The target is a pyridoxamine 5'-phosphate oxidase N-terminal domain-containing protein from Actinomycetes.

Target sequence: MGKNERSKIVMSDDEIAEFIERSRTATMATVLPNGRPHLVAMWYAVLDGEIWFETKAKSQKAVNLRRDPTITVMIEDGQSYTTLRGVSIDGTAEIIDDPETNLRVGISVWERYTGPYTDEMRPFVDQMMNNRICVRVVPGRMRSWDHRKLGMGDMPVGGSTAQYLQGRDGPEQETGTTEFAACRHDHEVRRQGARVGVSEVRREDRRQLAHRCGTEETGADVAARAHRPQIR

Starting nanobody, numbered sequentially along the chain: QLQLVESGGGLVQAGGSLRLSCTASGRTYSMGWFRQGPGKEREFVARILDEGGDTYYADSVKGRFTISRDNAKNTLYLQMNSLKSEDTAVYYCAAGTGILYSKEVSYNSWGKGTRVTVSS

Co-folded model of the target and the binder:
């Protein structure tokens, strides 16, 4: 698809803002020493029109970014060709580790994925952010697409994978409720991987993954104690 | 504190051209121009993203205005051609790291502005 053909489907700022606010998982790409992409699924914060991540200070993604701040972030959703949409951001990572920033990022992550923040939640946010650094994405190039702009009308979710969406009415754009999103399982796998980078999952052998439903020792685990959480 | 200082404003006849400059006192990332006309809210004009980034323009200025930067001089430019009376405004330089390029929230540093008056 050429650039002229893609201009019809580019999102406006208002559409990007709404999409990033409602989405849950970003894919972060960083560069390993050998030039190979390192991909990890991440939960993210949204602060003042900026995308932020928090991660363990010694994680592979943090090590990569200290050496080479090249970063690409993609957020996407959609389950049918006519509802696919996303934002891809090529940029530079800025690593920031100071108490005020860590608190702001931690509060945003808490509110996006766990529940409303109140002063009573402060100790849990502080524990979640322990030994964490923050990454600000400085955008250099952005691309976006929203296939709803193709004018092809709604297409039902079909194919062999549709059976795994039982309990849903189809694409989220119309009636999608996000009430259960606060504890969707996408954390573990996915979803586990939100806070816990894929690289950390790989370093933990299959034995640990098979045994854990991936809830202990994470920011999600801290949130669970505070809220009787429903994070999956 | 990053400081941004605009210059190059002035009086110009409709159809004319003007080039604005903005010098930054330190490291910048993405930079842009906003403007506020008489009795109006401040509105987005143009943005240039950081290293390797794209340019973005408000529809009202596309094809007439060109944003550029000289990173060696820490300077942002706005070349304004085919000026119209509705381009009369105070033009503000801004810098930031937000991804919503037409929204003021994406910019955390602002200049004090330079006035452009387009006479008919």
């Amino acid at each position: 698809m050429g650039k002229n053909e893609r201009s019809k489907i580019v999102m406006s700022d208002d559409e990007i803002a709404e999409f990033i606010e409602r989405s849950r998982t970003a894919t972060m790409a960083t560069v390993l020493p050998n030039g190979r992409p390192h991909l990890v699924a991440m939960w993210y914060a949204v602060l003042d029109g900026e995308i932020w991540f928090e991660t363990k200070a010694k994680s592979q993604k943090a090590v990569n970014l200290r050496r080479d701040p090249t970063i690409t972030v993609m957020i996407e959703d959609g389950q049918s060709y006519t509802t696919l949409r996303g934002v891809s951001i090529d940029g530079t990572a800025e690593i920031i580790d100071d108490p005020e920033t860590n608190l702001r990022v931690g509060i945003s992550v808490w509110e996006r994925y766990t529940g409303p923040y109140t002063d009573e939640m402060r100790p849990f946010v502080d524990q979640m952010m322990n030994n964490r650094i923050c990454v600000r994405v400085v955008p250099g190039r952005m691309r976006s697409w929203d296939h709803r702009k193709l004018g092809m009308g709604d297409m039902p979710v079909g194919g062999s994978t549709a059976q795994y969406l039982q309990g849903r009415d189809g694409p989220e754009q119309e009636t999608g409720t996000t009430e259960f999103a606060a504890c969707r399982h996408d954390h573990e796998v996915r979803r586990q991987g939100a806070r816990v980078g894929v690289s950390e999952v790989r370093r933990e052998d299959r034995r640990q993954l098979a045994h854990r439903c991936g809830t202990e020792e994470t920011g999600a685990d801290v949130a669970a104690r505070a809220h009787r959480p429903q994070i999956r | 504190q990053l400081q941004l200082v605009e210059s190059g404003g002035g009086l110009v006849q409709a159809g004319g051209s003007l080039r604005l400059s903005c010098t930054a006192s330190g490291r910048t990332y993405s930079m842009g121009w906003f403007r506020q006309g008489p009795g109006k809210e401040r509105e987005f004009v143009a943005r240039i993203l950081d290293e390797g980034g794209d340019t973005y323009y408000a529809d009202s200025v596309k094809g007439r205005f060109t944003i550029s930067r000289d990173n060696a001089k820490n300077t942002l430019y706005l070349q304004m051609n085919s000026l119209k009376s509705e381009d009369t405004a105070v033009y503000y330089c801004a810098a930031g790291t937000g991804i919503l390029y037409s929204k003021e929230v994406s910019y955390n540093s602002w200049g004090k502005g330079t006035r452009v008056t387009v006479s008919s």

The structures and effects on binding described here are computed, so they are plausible estimates rather than measurements.

## Variant 1: G98S/V105L

G98S/V105L, in the binder's CDR3 loop, is strongly disfavored by the calculation, and the starting design remains the incumbent. Binder G98 grazes target G49, E50 and P139, while V105 rests against target D48. The variant has no reliable placement on the target. Serine may crowd a space that suits glycine, though the larger leucine could also be responsible.

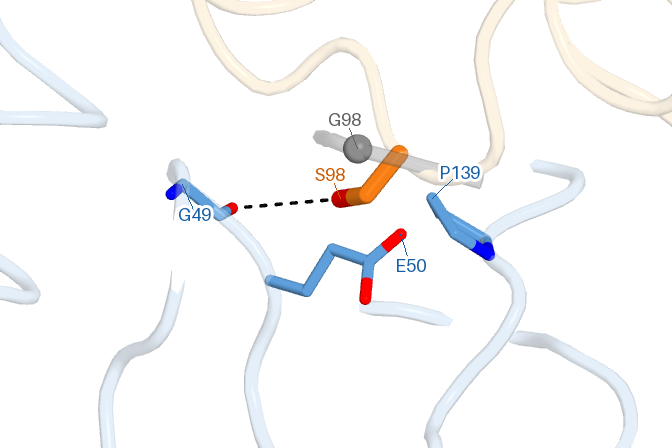
G98S near target G49, E50 and P139, with the old side chain in gray, the new one in orange and target residues in blue. The close-ups each come from a single predicted structure, whose polar contacts are dashed; a bond that most other predictions lack is treated as absent in the text.

## Variant 2: L100W/V105Y

L100W/V105Y comes out behind the incumbent in the prediction. Binder L100 lies against a target helix at D13, I16 and A17, and V105 meets a target loop at D48. Two bulky aromatic rings may be too much for these CDR3 sites, but the variant's pose is too uncertain to show a clash.

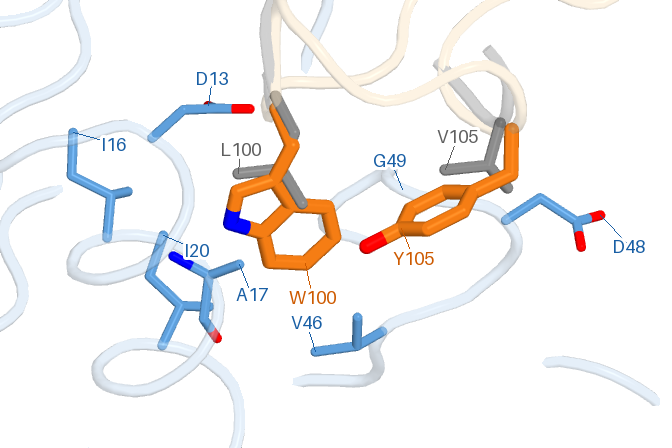
L100W/V105Y with target D13, I16, A17, I20 and D48.

## Variant 3: Y29I/T97L

Y29I/T97L is predicted to impair binding severely and is dropped. In the incumbent, Y29 of CDR1 and T97 of CDR3 both touch target V138, and T97 hydrogen-bonds to target E50. No dependable complex emerges for the variant. Leucine cannot form that hydrogen bond, a plausible cost on top of losing the ring at position 29.

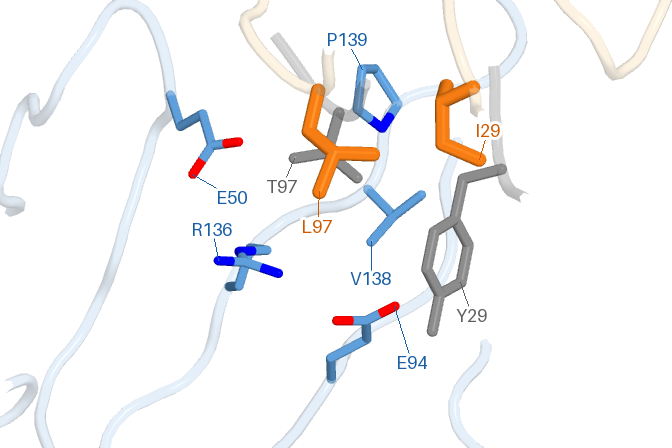
Y29I/T97L with target E50, E94, R136, V138 and P139.

## Variant 4: G52L/L100Q

With G52L/L100Q, the design underperforms badly in silico, and its position on the target becomes uncertain. Binder G52, in CDR2, has no persistent target contact, so any effect there may come through loop shape. At binder position 100, glutamine would bring a polar amide to the nonpolar target residues I16 and A17. Neither change is kept.

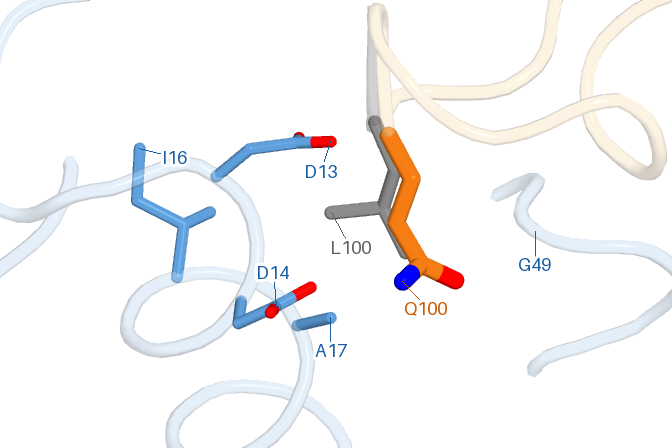
L100Q with target D13, D14, I16, A17 and G49.

## Variant 5: Y29W/T97S

Y29W/T97S is favored by the calculation and becomes the incumbent. The broader ring of binder W29 keeps the contact with target V138 and also reaches target E94. Binder S97 retains threonine's packing and its hydrogen bond to target E50, and adds a bond to target R136. Shedding the methyl group may free the hydroxyl to serve both partners, although the two changes cannot be credited separately.

CDR2 adjusts too. Binder L49 gains contact with target P139, and binder D54 trades its salt bridge with target R141 for a hydrogen bond to the backbone of target M142.

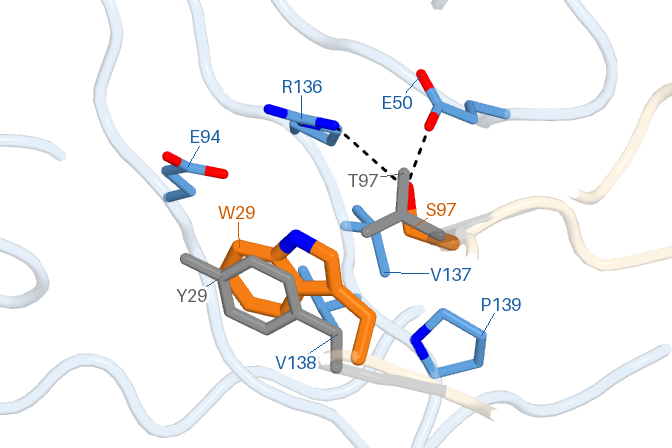
Y29W/T97S with target E50, E94, R136 and V138.

## Variant 6: W29M/S102K

W29M/S102K is expected to hurt a great deal, so the incumbent stays. Methionine removes the flat ring that covers target E94 and V138. In CDR3, binder S102 hydrogen-bonds to target D13 through both backbone and side chain. Lysine complements aspartate in charge but may be too long to reproduce that close arrangement. The variant gives no trustworthy pose in which to check either idea.

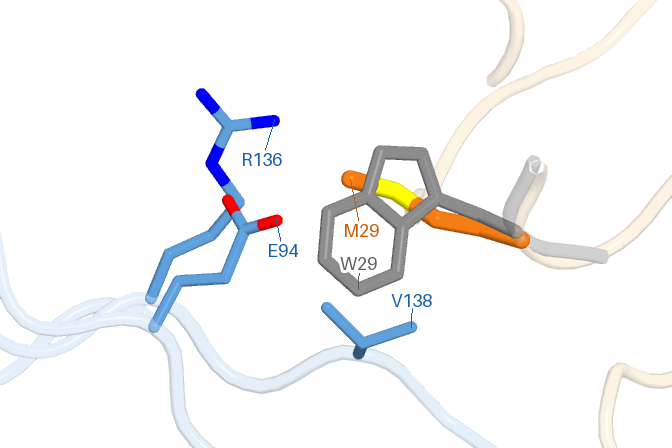
W29M with target E94, R136 and V138.

## Variant 7: I99V/E104A

I99V/E104A falls far behind in the prediction and is discarded. Binder I99 sits in a hydrophobic pocket of target I20, I51, I89, P139 and M142, with its backbone hydrogen-bonded to that of target G49. Valine would fill less of this space. Binder E104 has no lasting target contact but could support the shape of CDR3. The variant cannot be placed reliably, and the cause stays open.

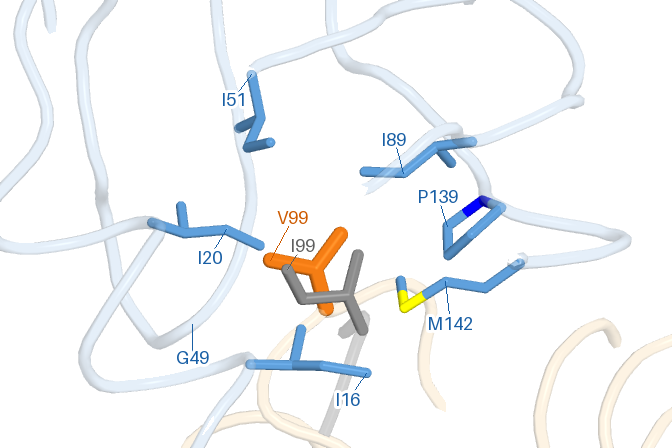
I99V with target I20, G49, I51, I89, P139 and M142.

## Variant 8: Y56T/Y101F

Y56T/Y101F is heavily disfavored by the calculation, and the incumbent is unchanged. Binder Y56, flanking the CDR2 loop, only brushes target M142. Binder Y101 in CDR3 lies against target D13 and hydrogen-bonds to it through the backbone. Phenylalanine removes just a hydroxyl, whereas threonine replaces a whole ring with a short branch. With no settled pose for the variant, these contacts do not explain so large a loss.

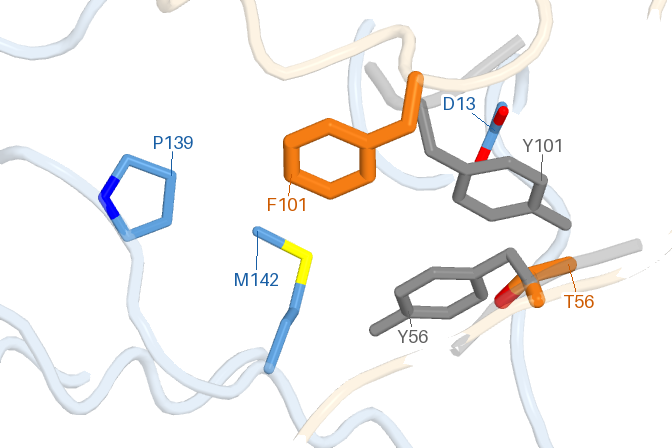
Y56T/Y101F with target D13, P139 and M142.

## Variant 9: S30L/Y101F

S30L/Y101F outperforms the incumbent in silico, and both changes are carried forward. Binder F101 loses the backbone hydrogen bond to target D13 but still lies against it, and now meets target M142, a good partner for a nonpolar ring. In CDR1, S30 only skims target P139, and L30 has no steady target contact.

The pose also shifts. Binder W29 leaves target E94 and V138 for P139 and G140, hydrogen-bonding to the G140 backbone, while binder L49 loses target P139. The gain may come from this repositioning as a whole. Since variant 8 also contains Y101F, the contrast suggests that Y56T is costly there, that L30 is helpful here, or both.

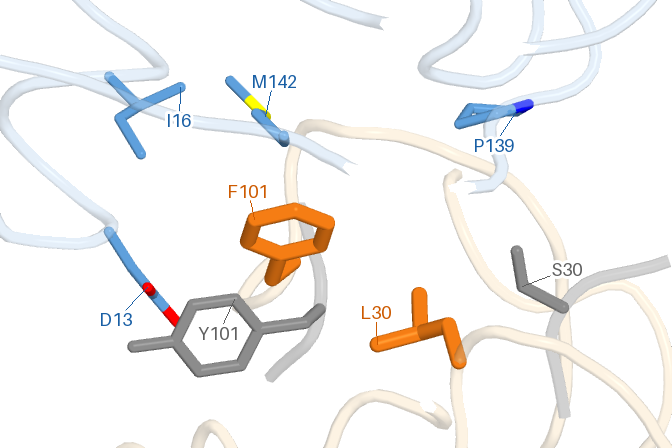
S30L/Y101F with target D13, I16, P139 and M142.

## Variant 10: I99L/F101I

I99L/F101I is predicted to impair binding sharply relative to the new incumbent. Binder L99 keeps the backbone bond to target G49 and touches target I51, I89 and P139, but loses I20 and M142. Leucine and isoleucine are the same size, so the pocket may be sensitive to where the side chain branches. Binder I101 still meets target D13 and M142, though without a ring. New contacts from binder L100 to target E21 and from binder K103 to target D14 do not compensate.

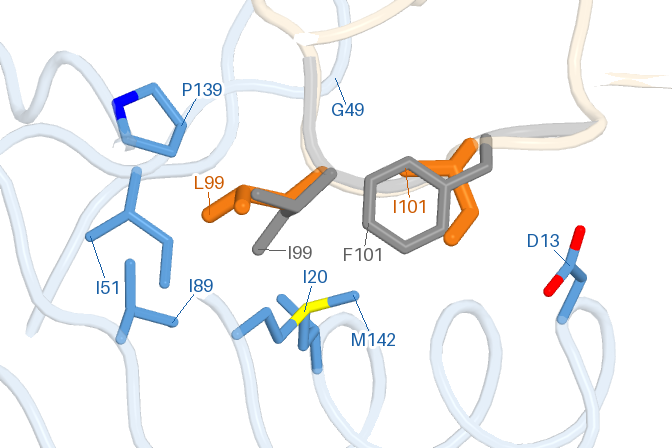
I99L/F101I with target D13, I20, I51, I89, P139 and M142.

## Variant 11: W29Y/E51I

W29Y/E51I underperforms in silico and is set aside. Binder W29 lies along the target strand from P139 to M142. Tyrosine packs only against P139 and G140, and its hydrogen bond goes to the backbone of M142 instead of G140. In CDR2, binder E51 forms a salt bridge with target R141, which isoleucine gives up for a contact with target G140. Both changes loosen the hold on R141, which may account for the decline.

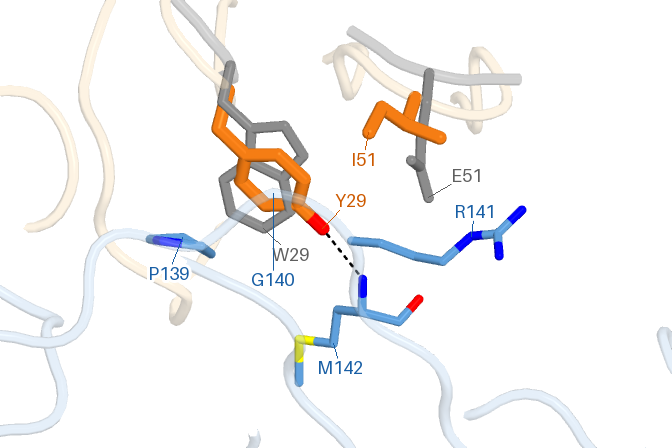
W29Y/E51I with target P139, G140, R141 and M142.

## Variant 12: R47N/S106E

R47N/S106E comes out far behind the incumbent in the prediction, with no convincing pose. Binder R47, at the start of CDR2, forms a salt bridge with target D13 that neutral asparagine cannot replace. Binder S106 in CDR3 lightly touches target D48 and G49, where glutamate could meet repulsion. Both changes make the binder more negative opposite acidic residues, a likely mismatch.

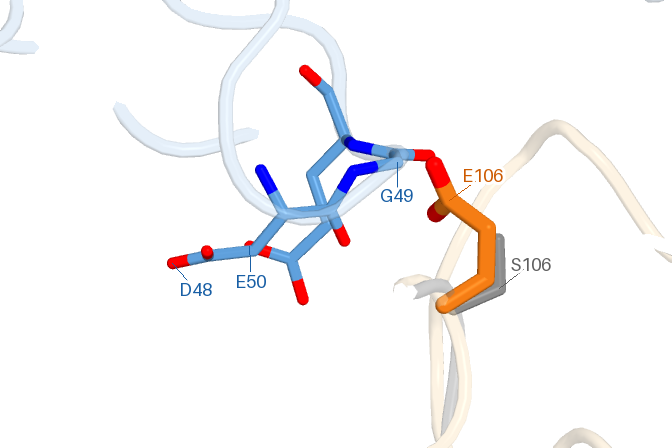
S106E, with the variant laid onto the incumbent's pose, near target D48, G49 and E50.

## Variant 13: I99V/F101P

I99V/F101P comes out about level in the prediction, and the incumbent is retained. Binder V99 loses target P139 but keeps the rest of the pocket and the backbone bond to target G49. Binder P101 touches target D13 but no longer M142. A new salt bridge from binder K103 to target D14 and a contact from binder V105 to target G49 may offset these losses.

Valine, branched like isoleucine, is thus tolerated in this setting. The loss in variant 7 may owe more to E104A or to the different surrounding sequence.

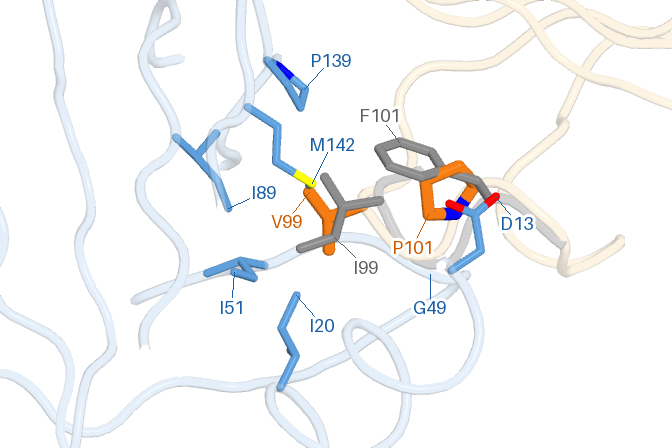
I99V/F101P with target D13, I20, I51, I89, P139 and M142.

## Variant 14: Y56W/I99T

Y56W/I99T is expected to hurt substantially and is not adopted. In the incumbent, Y56 rests on target S12 and D13, where tryptophan may be too large. Threonine at binder position 99 resembles valine in shape but would put a hydroxyl in the hydrophobic pocket. The modelled complex is too uncertain to distinguish these explanations.

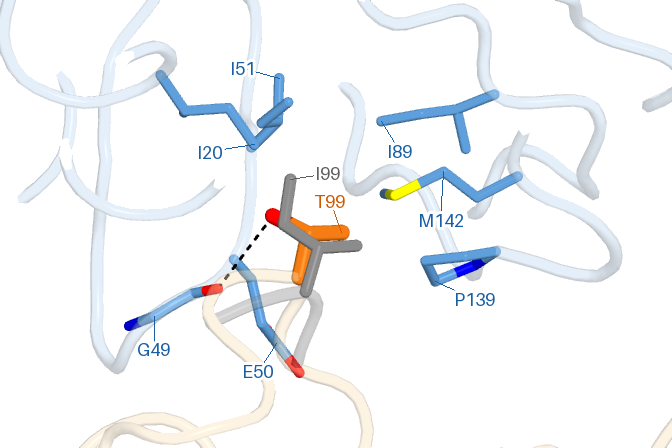
I99T with target I20, I51, I89, P139 and M142.

## Variant 15: L100T/F101R

For L100T/F101R, the calculation strongly favors the incumbent and finds no reliable placement of the variant. Binder L100 contacts target A17, I20 and G49, and binder F101 contacts target D13 and M142. Although arginine could in principle pair with D13, two polar replacements probably spoil the nonpolar surface that CDR3 presents beside the pocket.

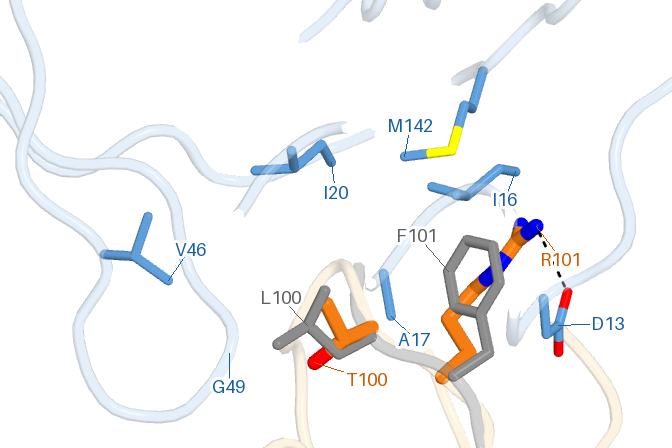
L100T/F101R with target D13, A17, I20, G49 and M142.

## Variant 16: Y56E/V105W

Y56E/V105W underperforms by a wide margin in silico, and the incumbent stands. Binder E56 loses tyrosine's contact with target S12 and sets a negative charge against target D13, while binder S102 loses its hydrogen bond to that aspartate. Binder W105 touches target D48 as valine does. Repulsion around D13 is a reasonable explanation, though tryptophan's bulk may contribute.

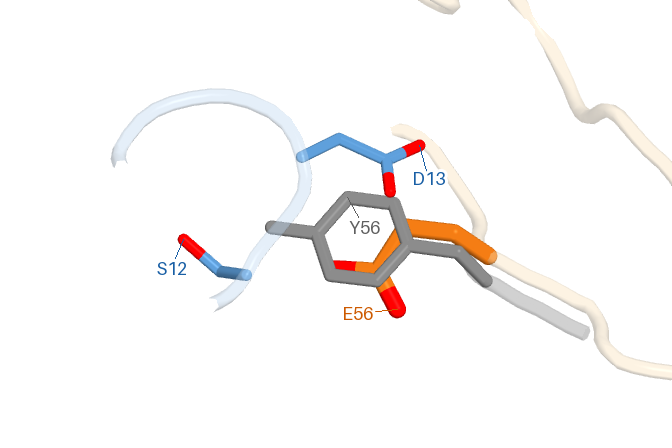
Y56E with target S12 and D13.

## What the predictions favor

The best design is variant 9, which carries Y29W/S30L/T97S/Y101F relative to the start. It comes out far ahead of the starting nanobody in the prediction, and its interface is modelled with moderate confidence.

Final sequence: QLQLVESGGGLVQAGGSLRLSCTASGRTWLMGWFRQGPGKEREFVARILDEGGDTYYADSVKGRFTISRDNAKNTLYLQMNSLKSEDTAVYYCAAGSGILFSKEVSYNSWGKGTRVTVSS

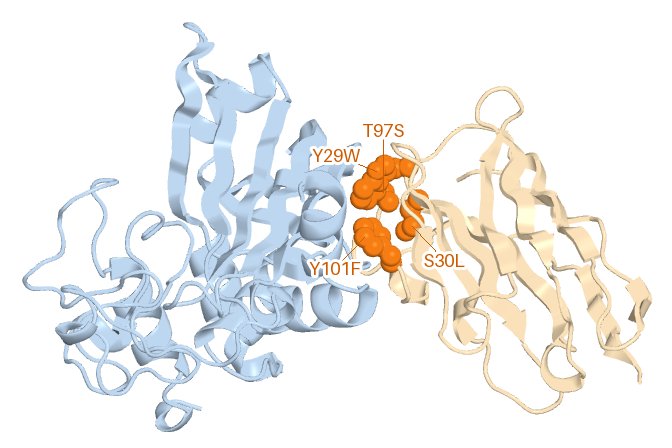
The final complex, with the target in pale blue, the binder in pale orange and the Y29W/S30L/T97S/Y101F side chains as orange spheres.

Because the changes come in pairs, preferences at single positions are inferences. At the center, the predictions favor isoleucine at binder position 99, filling the pocket of target I20, I51, I89, P139 and M142 while its backbone bonds to target G49. Valine is tolerated in one setting. Beside it, they favor leucine at 100 against the target helix and phenylalanine at 101 reaching target M142, the latter in company with leucine at binder position 30.

Around this core, they favor tryptophan at binder position 29 along the target's P139 to M142 strand, a small hydroxyl side chain at 97 for target E50 and R136, and an acidic one at 51 for target R141. Target D13 is best served by a positive charge at binder position 47, tyrosine at 56 and a short hydrogen-bond donor at 102.

The predictions disfavor variants that put polar side chains at binder positions 99 and 100, leucine at 97 or 99, or something larger than valine at 105, as well as those that add negative charge opposite target D13 or D48.